# Fitting a minibinder to a DUF6699 protein

The target is a DUF6699 domain-containing protein from the fungus Pholiota conissans. Its binding site brings together helices and loops near the N-terminus, a helix from mid-chain and strands near the C-terminus.

Target sequence: MDPPSAISRHHQSISSRAWKEAATSPPLPRISITIANFPWKFDVYASNGSYVTFEDVINKIYSSLRKNITGEDFATVSSSDQNRATRAYEQRYRRQRSKVAYDDEKRKGMKRVDFLMGYTRFGGLYNNSRSSDQWQLSIT

Starting minibinder, 92 residues: MSLKEFLKKIDGSIVLGAVDKKGNLKVIFKDEKGNYYAIFYDKKKKTHSFKKFKTKKEAMAFLGLDENTKDNRLAAYLQLYQILEEEEEEEQ

In silico complex, binder last:
């Protein structure tokens, strides 16, 4: 997944003001997003000091997914999940189209996105909890 | 015309978003002139279609949506971001 700079490239494709609209109705000062079987939550805070925007959500998801994992993070999941995440990491650097990109991506090591086990397509978003600020994101 | 090219030409925002049980994206986009665009993205085929309407109700009916449809604009924006990223990567 690409860094947050990709959002600024797309602001001309969709009104930049649209990306700054409230992500939820009603607007909330923070929201939490989880993905099933994914160890990290996305705790999204309002950059405008008032309410969380679509831009805030997108930026948080992508910045979080590109973070490196620790050895403890890896050790905490099952050996089956360790294997699946390792395969996702290998596939990610092996699909790079240049030797430089391949070597760079491999050197960076495993990232949180690898713990999505190769699933990267965003699906629906659900508020199934008792709290209005808790959302679950489907990934396929 | 690609979805990226369409969005470049139209200044506006999503006013209703839904994801159906098959994972397809249904979006109603409103431009600054008050026109409504019904956008359908087929996730399996990676194809899209759109049609312009004068009213939100017409655009909703075209997509099989109604007043009981639960708005999921956040999911729509996330999926649009992914689609635009995919189109950008394909151009490179």
């Amino acid at each position: 997944m690409d860094p947050p700079s990709a959002i600024s490239r797309h602001h001309q494709s969709i009104s930049s003001r649209a990306w700054k609209e409230a992500a939820t109705s009603p607007p909330l000062p923070r929201i939490s997003i989880t993905i099933a079987n994914f160890p990290w939550k996305f705790d999204v805070y309002a950059s405008n000091g008032s309410y969380v925007t679509f831009e805030d959500v997108i930026n948080k998801i992508y910045s979080s997914l590109r973070k490196n994992i620790t050895g403890e993070d890896f050790a905490t999941v099952s050996s089956s999940d360790q294997n699946r995440a390792t395969r996702a990491y290998e596939q990610r650097y092996r699909r790079q189209r240049s030797k430089v990109a391949y070597d760079d991506e491999k050197r960076k090591g495993m990232k949180r996105v690898d713990f999505l086990m190769g699933y990267t397509r965003f699906g629906g978003l659900y508020n199934n909890s008792r709290s209005s600020d808790q959302w679950q994101l489907s990934i396929t | 015309m690609s979805l990226k090219e369409f969005l470049k030409k139209i200044d506006g925002s999503i006013v209703l978003g839904a994801v159906d049980k098959k994972g397809n994206l249904k979006v109603i986009f409103k431009d600054e002139k008050g026109n409504y665009y019904a956008i359908f993205y087929d996730k399996k085929k990676k194809t899209h279609s759109f049609k312009k309407f004068k009213t939100k109700k017409e655009a909703m009916a075209f997509l099989g949506l109604d007043e009981n449809t639960k708005d999921n604009r956040l999911a729509a924006y996330l999926q649009l971001y992914q689609i635009l990223e995919e189109e950008e990567e394909e151009e490179q």

All structures and binding outcomes here come from computation, and none has been measured. Each design is compared with the parent, meaning the best design so far, and mutations are always in the binder.

## The third helix and nearby loops

Q: Binder Ala75 touches target Gly124 and Leu125, while binder Tyr77 lies against target Ile14, Trp19 and Phe54. What do A75R and Y77H do together?

A: The design is predicted to bind far worse, and no reliable pose emerges. Arginine may crowd alanine's spot, or histidine may be too polar for its neighbors; the effects cannot be separated.

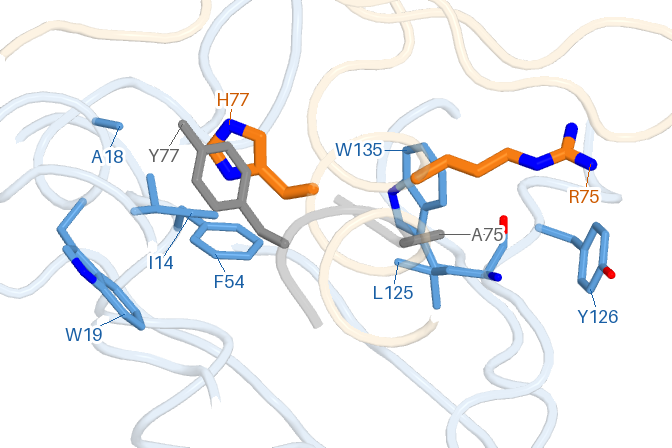
Y77H and A75R near target Trp19, Phe54 and Leu125, with old side chains gray, new ones orange and target residues blue. Throughout, dashed lines are the polar contacts of just the one model drawn; the text counts only contacts that most of the models share.

Q: What follows from D11R, K43E and E85H? Binder Asp11 grazes target Ser15, and binder Lys43 contacts target Arg121 and the Phe122 backbone. Binder Glu85 bonds with target Arg9 and His10 but sits near the like-charged target Asp2.

A: Predicted binding is about the same, so the parent stays. Binder Arg11 hydrogen-bonds to the target Gln12 backbone, Glu43 pairs with target Arg121, and His85 bonds to target His10. Losses, including binder Gln79's contacts, may offset these gains.

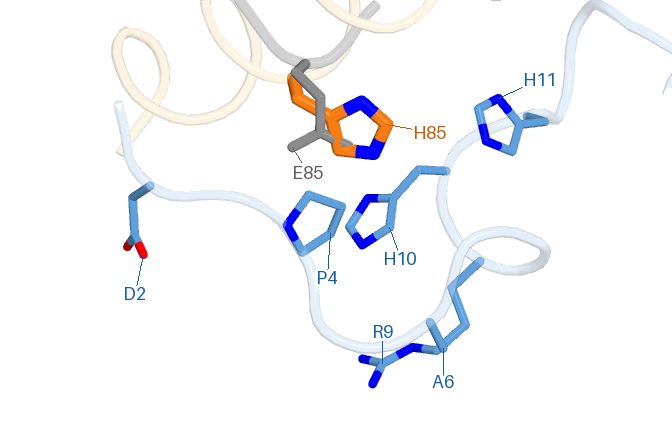
E85H beside target Asp2, Arg9 and His10.

Q: Binder Glu86, in the third helix, has no lasting target contact. Does shortening it with E86D matter?

A: Yes, this design is predicted to bind better and becomes the parent. Asp86 forms a salt bridge with target Arg121, probably because the shorter side chain holds its charge in a more suitable place.

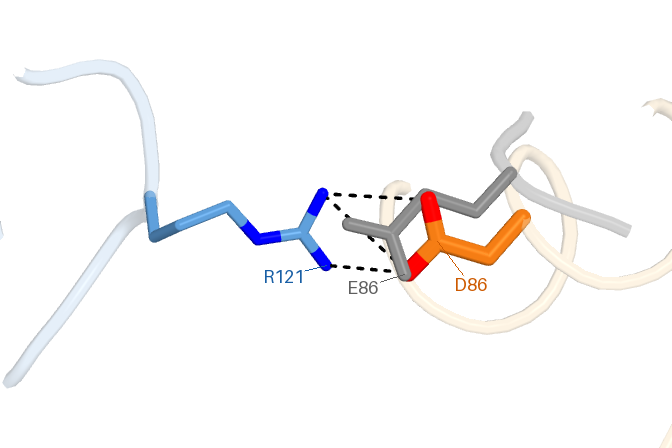
E86D beside target Arg121.

Q: In the same helix, Tyr81 sits among target Ala6, Ile7, His10, Ile58 and Tyr62. What happens when Y81F removes its hydroxyl?

A: The design is predicted to bind worse. Phe81 contacts target His10, Trp19 and Ile58 but leaves Ala6, Ile7 and Tyr62. The hydroxyl may help seat the ring toward the target's N-terminal helix.

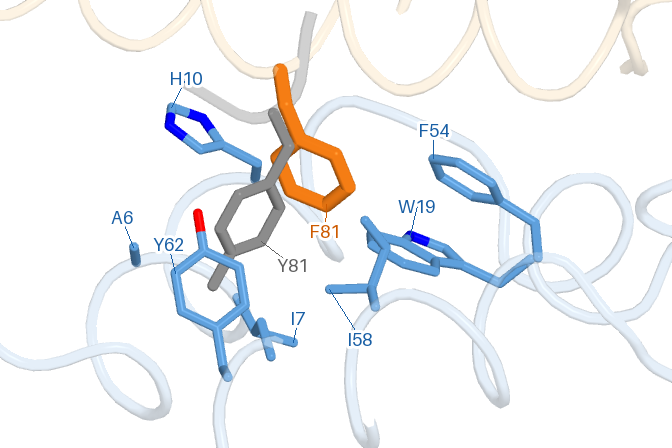
Y81F among target Ile7, His10, Trp19, Ile58 and Tyr62.

Q: Binder Leu78 reaches target Ile58, Ile61 and Phe122. How does L78V fare?

A: It is predicted to bind far worse, with no dependable placement on the target. Valine is shorter and less suited to helices, and either property could contribute.

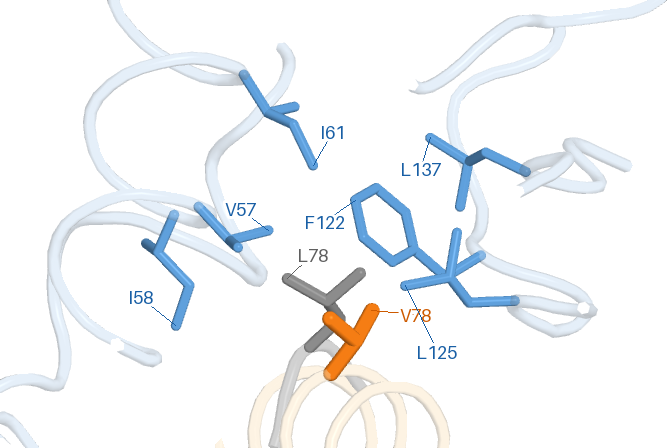
L78V near target Ile58, Ile61 and Phe122.

Q: What does Y77Q do, replacing the binder ring that meets target Ile14, Trp19 and Phe54?

A: Predicted binding is far worse. Gln77 keeps only target Phe54, and binder Arg73 loses its salt bridge to target Glu21. A flexible amide probably covers this hydrophobic patch poorly.

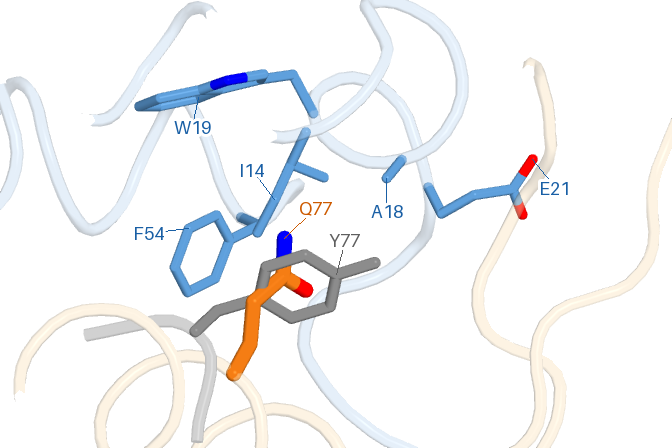
Y77Q near target Ile14, Trp19 and Phe54.

Q: The binder's loop residue Gly12 brushes target Ile14, Ser15 and Ala18, its strand residue Val27 has no steady partner, and its Glu85 now hydrogen-bonds to target Tyr62. What about G12A, V27A and E85I?

A: The combination is predicted to bind better, and all three are carried forward. Ile85 rests on target His10, while binder Ala12 still only skims the target and Ala27 makes no steady contact. Binder Asn72 also gains target Trp135. Nonpolar packing at position 85 is a plausible contributor, though no mutation is isolated.

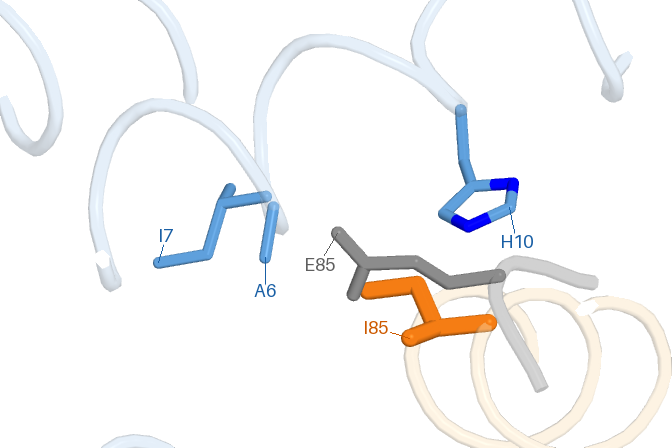
E85I near target Ala6, Ile7 and His10, with the old binder laid onto the new pose.

## The middle of the third helix

Q: Binder Leu74 nestles among target Ala23, Phe54, Val57, Leu125 and Trp135, and binder Leu78 now touches target Phe122 and Leu125. What is the effect of L74Y with L78M?

A: The pair is predicted to bind far worse and yields no trustworthy pose. Tyrosine may overfill the space around position 74, although methionine could share the blame.

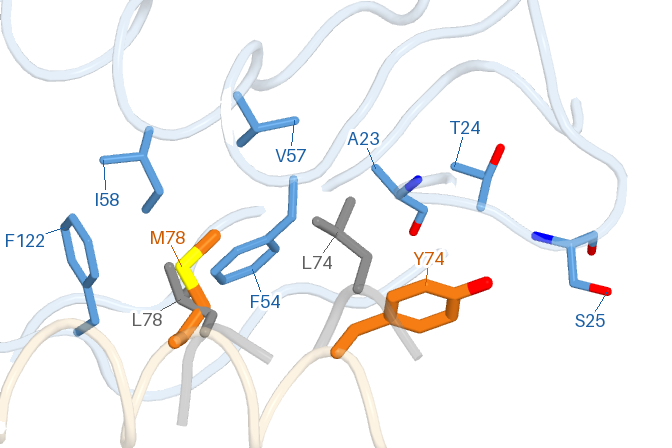
L74Y and L78M near target Ala23, Phe54, Val57 and Phe122.

Q: In this parent, Tyr77 contacts target Ile14, Ala18 and Phe54. How does the site respond to Y77E?

A: This design is predicted to bind far worse, and its placement is uncertain. Burying a carboxylate against nonpolar side chains would cost it hydration with little in return.

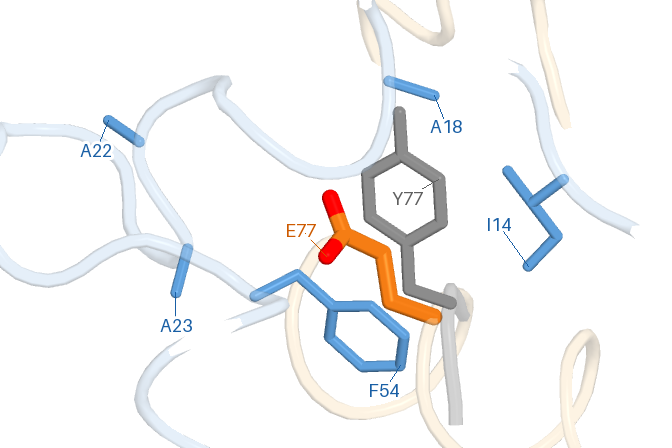
Y77E near target Ile14, Ala18 and Phe54, with the variant laid onto the parent's pose.

Q: Binder Gln82 lies against target Arg121 and Phe122 and hydrogen-bonds to the latter's backbone. What does Q82M change?

A: The prediction is far worse binding, without a reliable pose. Methionine is similar in size but lacks the amide, which suggests that the hydrogen bond helps position the helix.

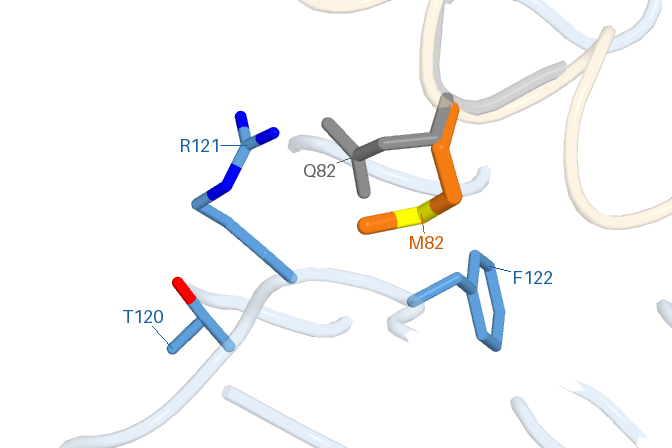
Q82M near target Thr120, Arg121 and Phe122, with the variant laid onto the parent's pose.

Q: How do L74I, L78E and E89Q act together? Binder Leu74 fills its hydrophobic niche and shares a backbone hydrogen bond with target Ala23. Binder Leu78 meets target Phe122 and Leu125, and binder Glu89 has no stable contact.

A: The design is predicted to bind far worse, and the pose shifts. Ile74 loses target Ala23 and Trp135, Glu78 hydrogen-bonds to target Tyr62, and Gln89 grazes target Arg9. Altered branching and a charge in nonpolar surroundings may displace the helix.

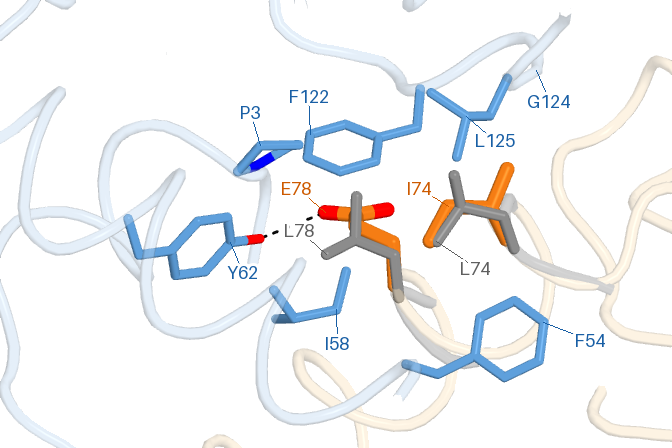
L74I and L78E near target Phe54, Tyr62 and Phe122, with the old binder laid onto the new pose.

Q: Binder Gln79 now lacks a steady target partner. What comes of Q79H?

A: It is predicted to bind worse. His79 gains contact with target Phe122, and binder Ser13 with target Arg17, so the contacts do not explain the decline.

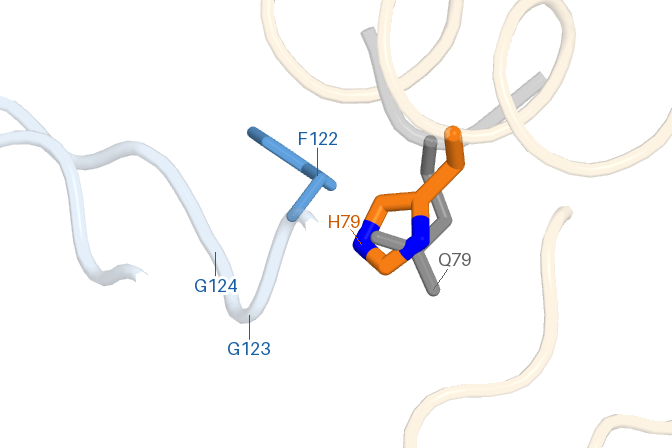
Q79H beside target Phe122, Gly123 and Gly124.

Q: Y77M replaces the ring against target Ile14, Ala18 and Phe54, and L78D replaces the leucine against target Phe122 and Leu125. What results?

A: The design is predicted to bind worse. Met77 touches target Ala18, Trp19 and Phe54, Asp78 keeps only target Leu125, and binder Gln82 loses its hydrogen bond. Methionine may partly stand in for the ring while aspartate suits its surroundings poorly. Why this costs less than L78V did is unclear.

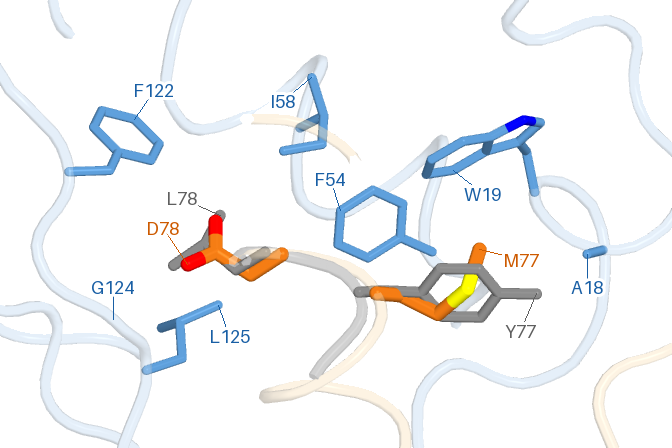
Y77M and L78D near target Trp19, Phe54, Phe122 and Leu125.

## Around the target's N-terminal helices and loops

Q: Binder Ile14 and Phe29, on the first and second strands, make no steady target contact. What happens with I14L and F29W?

A: The design is predicted to bind better and becomes the parent. Binder Trp29 reaches target Ala18, binder Leu14 brushes target Glu21, and binder Tyr81 gains target Phe54. The larger ring may widen the interface, but neither mutation is tested alone.

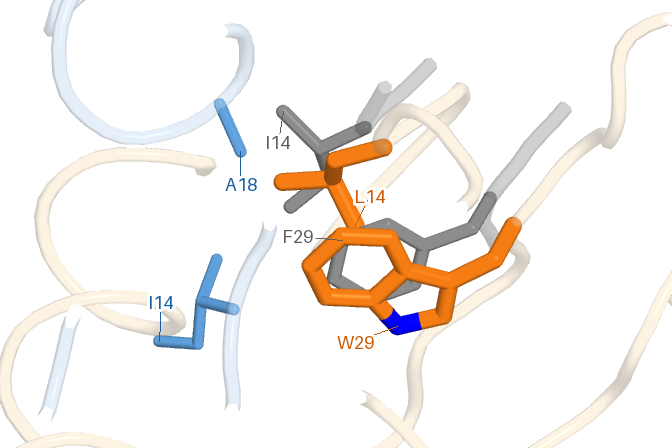
I14L and F29W near target Ile14 and Ala18.

Q: Lys4, in the binder's first helix, leans on target Ser13. Does K4R make a difference?

A: Predicted binding is essentially unchanged, and lysine stays. Arg4 touches the same serine, as might be expected of another long, positive side chain.

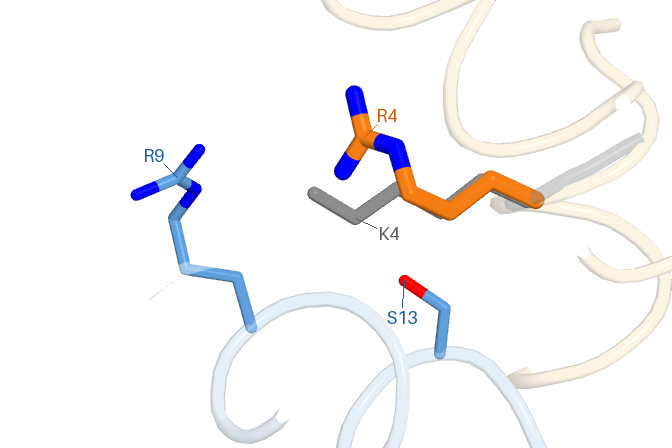
K4R near target Arg9 and Ser13.

Q: Binder Ala12 has a backbone hydrogen bond with target Ser15, and binder Arg73 rests on target Ala23 and Thr24. Binder Tyr81 contacts target His10, Trp19, Phe54, Ile58 and Phe122. What do A12Q, R73H and Y81H do?

A: This design is predicted to bind far worse. Binder Gln12 and His73 only graze target Arg17 and Glu21, respectively. His81 hydrogen-bonds to target Tyr62 but leaves target Trp19. Losses at several positions probably add up.

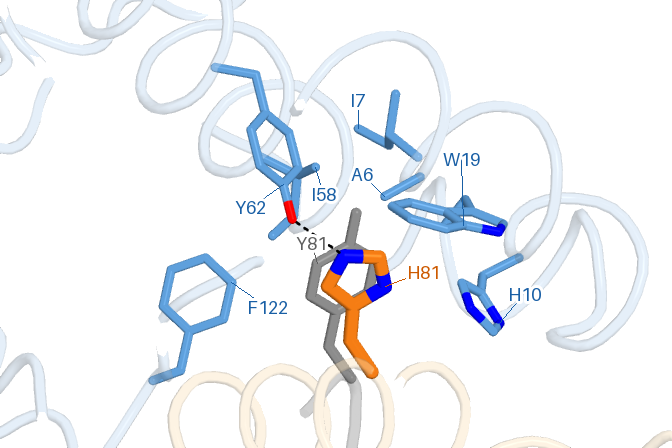
Y81H among target Ile7, His10, Trp19 and Tyr62.

Q: Binder Tyr77 now touches target Phe54 and hydrogen-bonds to the target Ala18 backbone. What follows when Y77F removes its hydroxyl?

A: The design is predicted to bind better, so Y77F is kept. Phe77 lies against target Ile14, Trp19 and Phe54, and binder Leu14 also reaches target Phe54. With no hydroxyl to satisfy, the ring may settle more fully into the hydrophobic patch.

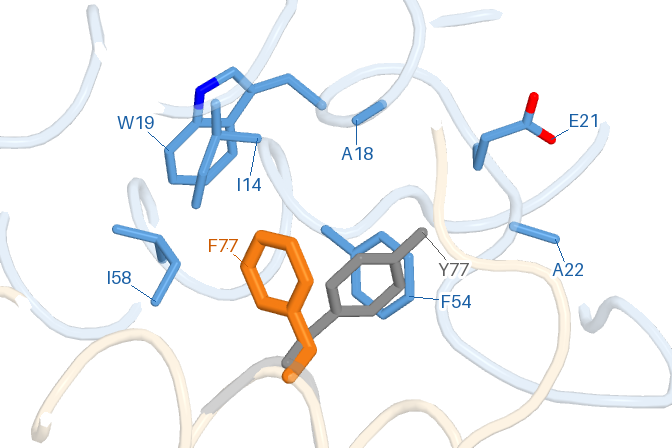
Y77F near target Ile14, Ala18, Trp19 and Phe54.

Q: Binder Lys4 now skims target Ser13, binder Ala12 bonds with target Ser15, and binder Ser13 touches target Ala18 and Glu21. How do K4L, A12P and S13V fare?

A: The combination is predicted to bind worse. Leu4 contacts target Ser13, Pro12 keeps the bond, and Val13 meets target Arg17 and Glu21. Binder Lys8 loses its backbone bond to target Ser13, and binder Glu32 its packing against target Arg17, perhaps because the loop is reshaped.

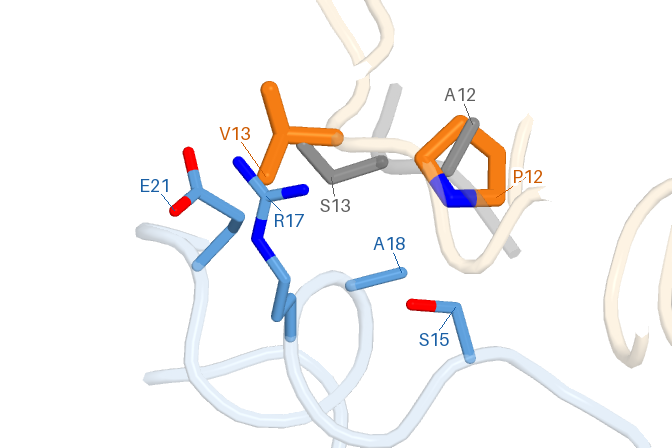
A12P and S13V near target Ser15, Arg17, Ala18 and Glu21.

Q: Binder Ala12 makes its hydrogen bond with target Ser15 through the backbone. What does A12G do alone?

A: Predicted binding holds about level, and the parent keeps alanine. Gly12 retains the bond, although binder Lys8 and Glu88 lose theirs. The methyl group seems to matter little here.

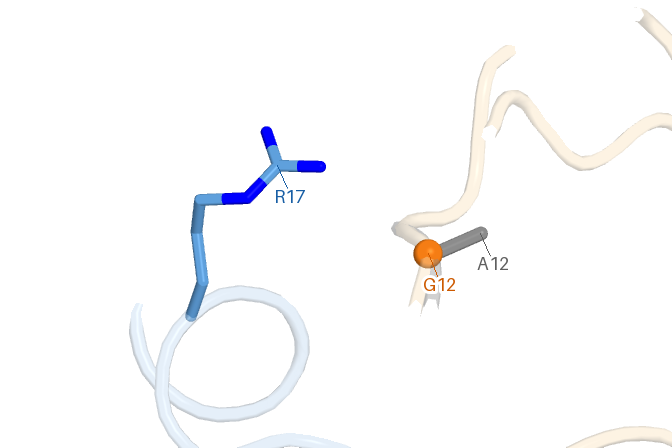
A12G beside target Arg17.

## The whole interface

The best design is the one produced by Y77F. It carries G12A, I14L, V27A, F29W, Y77F, E85I and E86D, and is predicted to bind far better than the starting design, with a confidently modelled interface.

Final sequence: MSLKEFLKKIDASLVLGAVDKKGNLKAIWKDEKGNYYAIFYDKKKKTHSFKKFKTKKEAMAFLGLDENTKDNRLAAFLQLYQILIDEEEEEQ

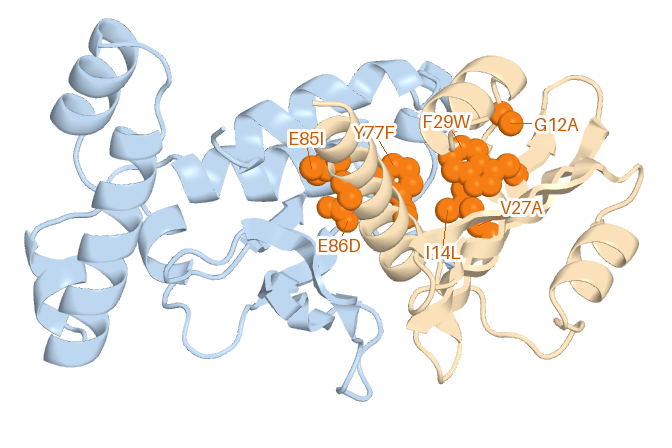
The final complex, with the target pale blue, the binder pale orange and side chains that differ from the start as orange spheres.

The predictions favor a binder whose third helix carries the interface through positions 74, 77, 78, 81 and 82. Leucine suits 74, among target Phe54, Val57 and Trp135, though its replacements appear only in combinations. Leucine also suits 78, against target Phe122 and Leu125. The aromatic positions differ: 77 prefers phenylalanine against target Ile14, Trp19 and Phe54, whereas 81 prefers tyrosine, which in the final model hydrogen-bonds to the target Ile7 backbone.

Beside this core, the predictions favor glutamine at 82 for the target Phe122 backbone and aspartate at 86 for target Arg121. Binder Leu14, Trp29 and Ile85 add nonpolar contacts, with their individual value unresolved. The changes to avoid are polar or charged side chains at 77, valine at 78, histidine at 79, and loss of the hydroxyl at 81 or the amide at 82. Acids at 78 also look unfavorable, on the evidence of combined mutations.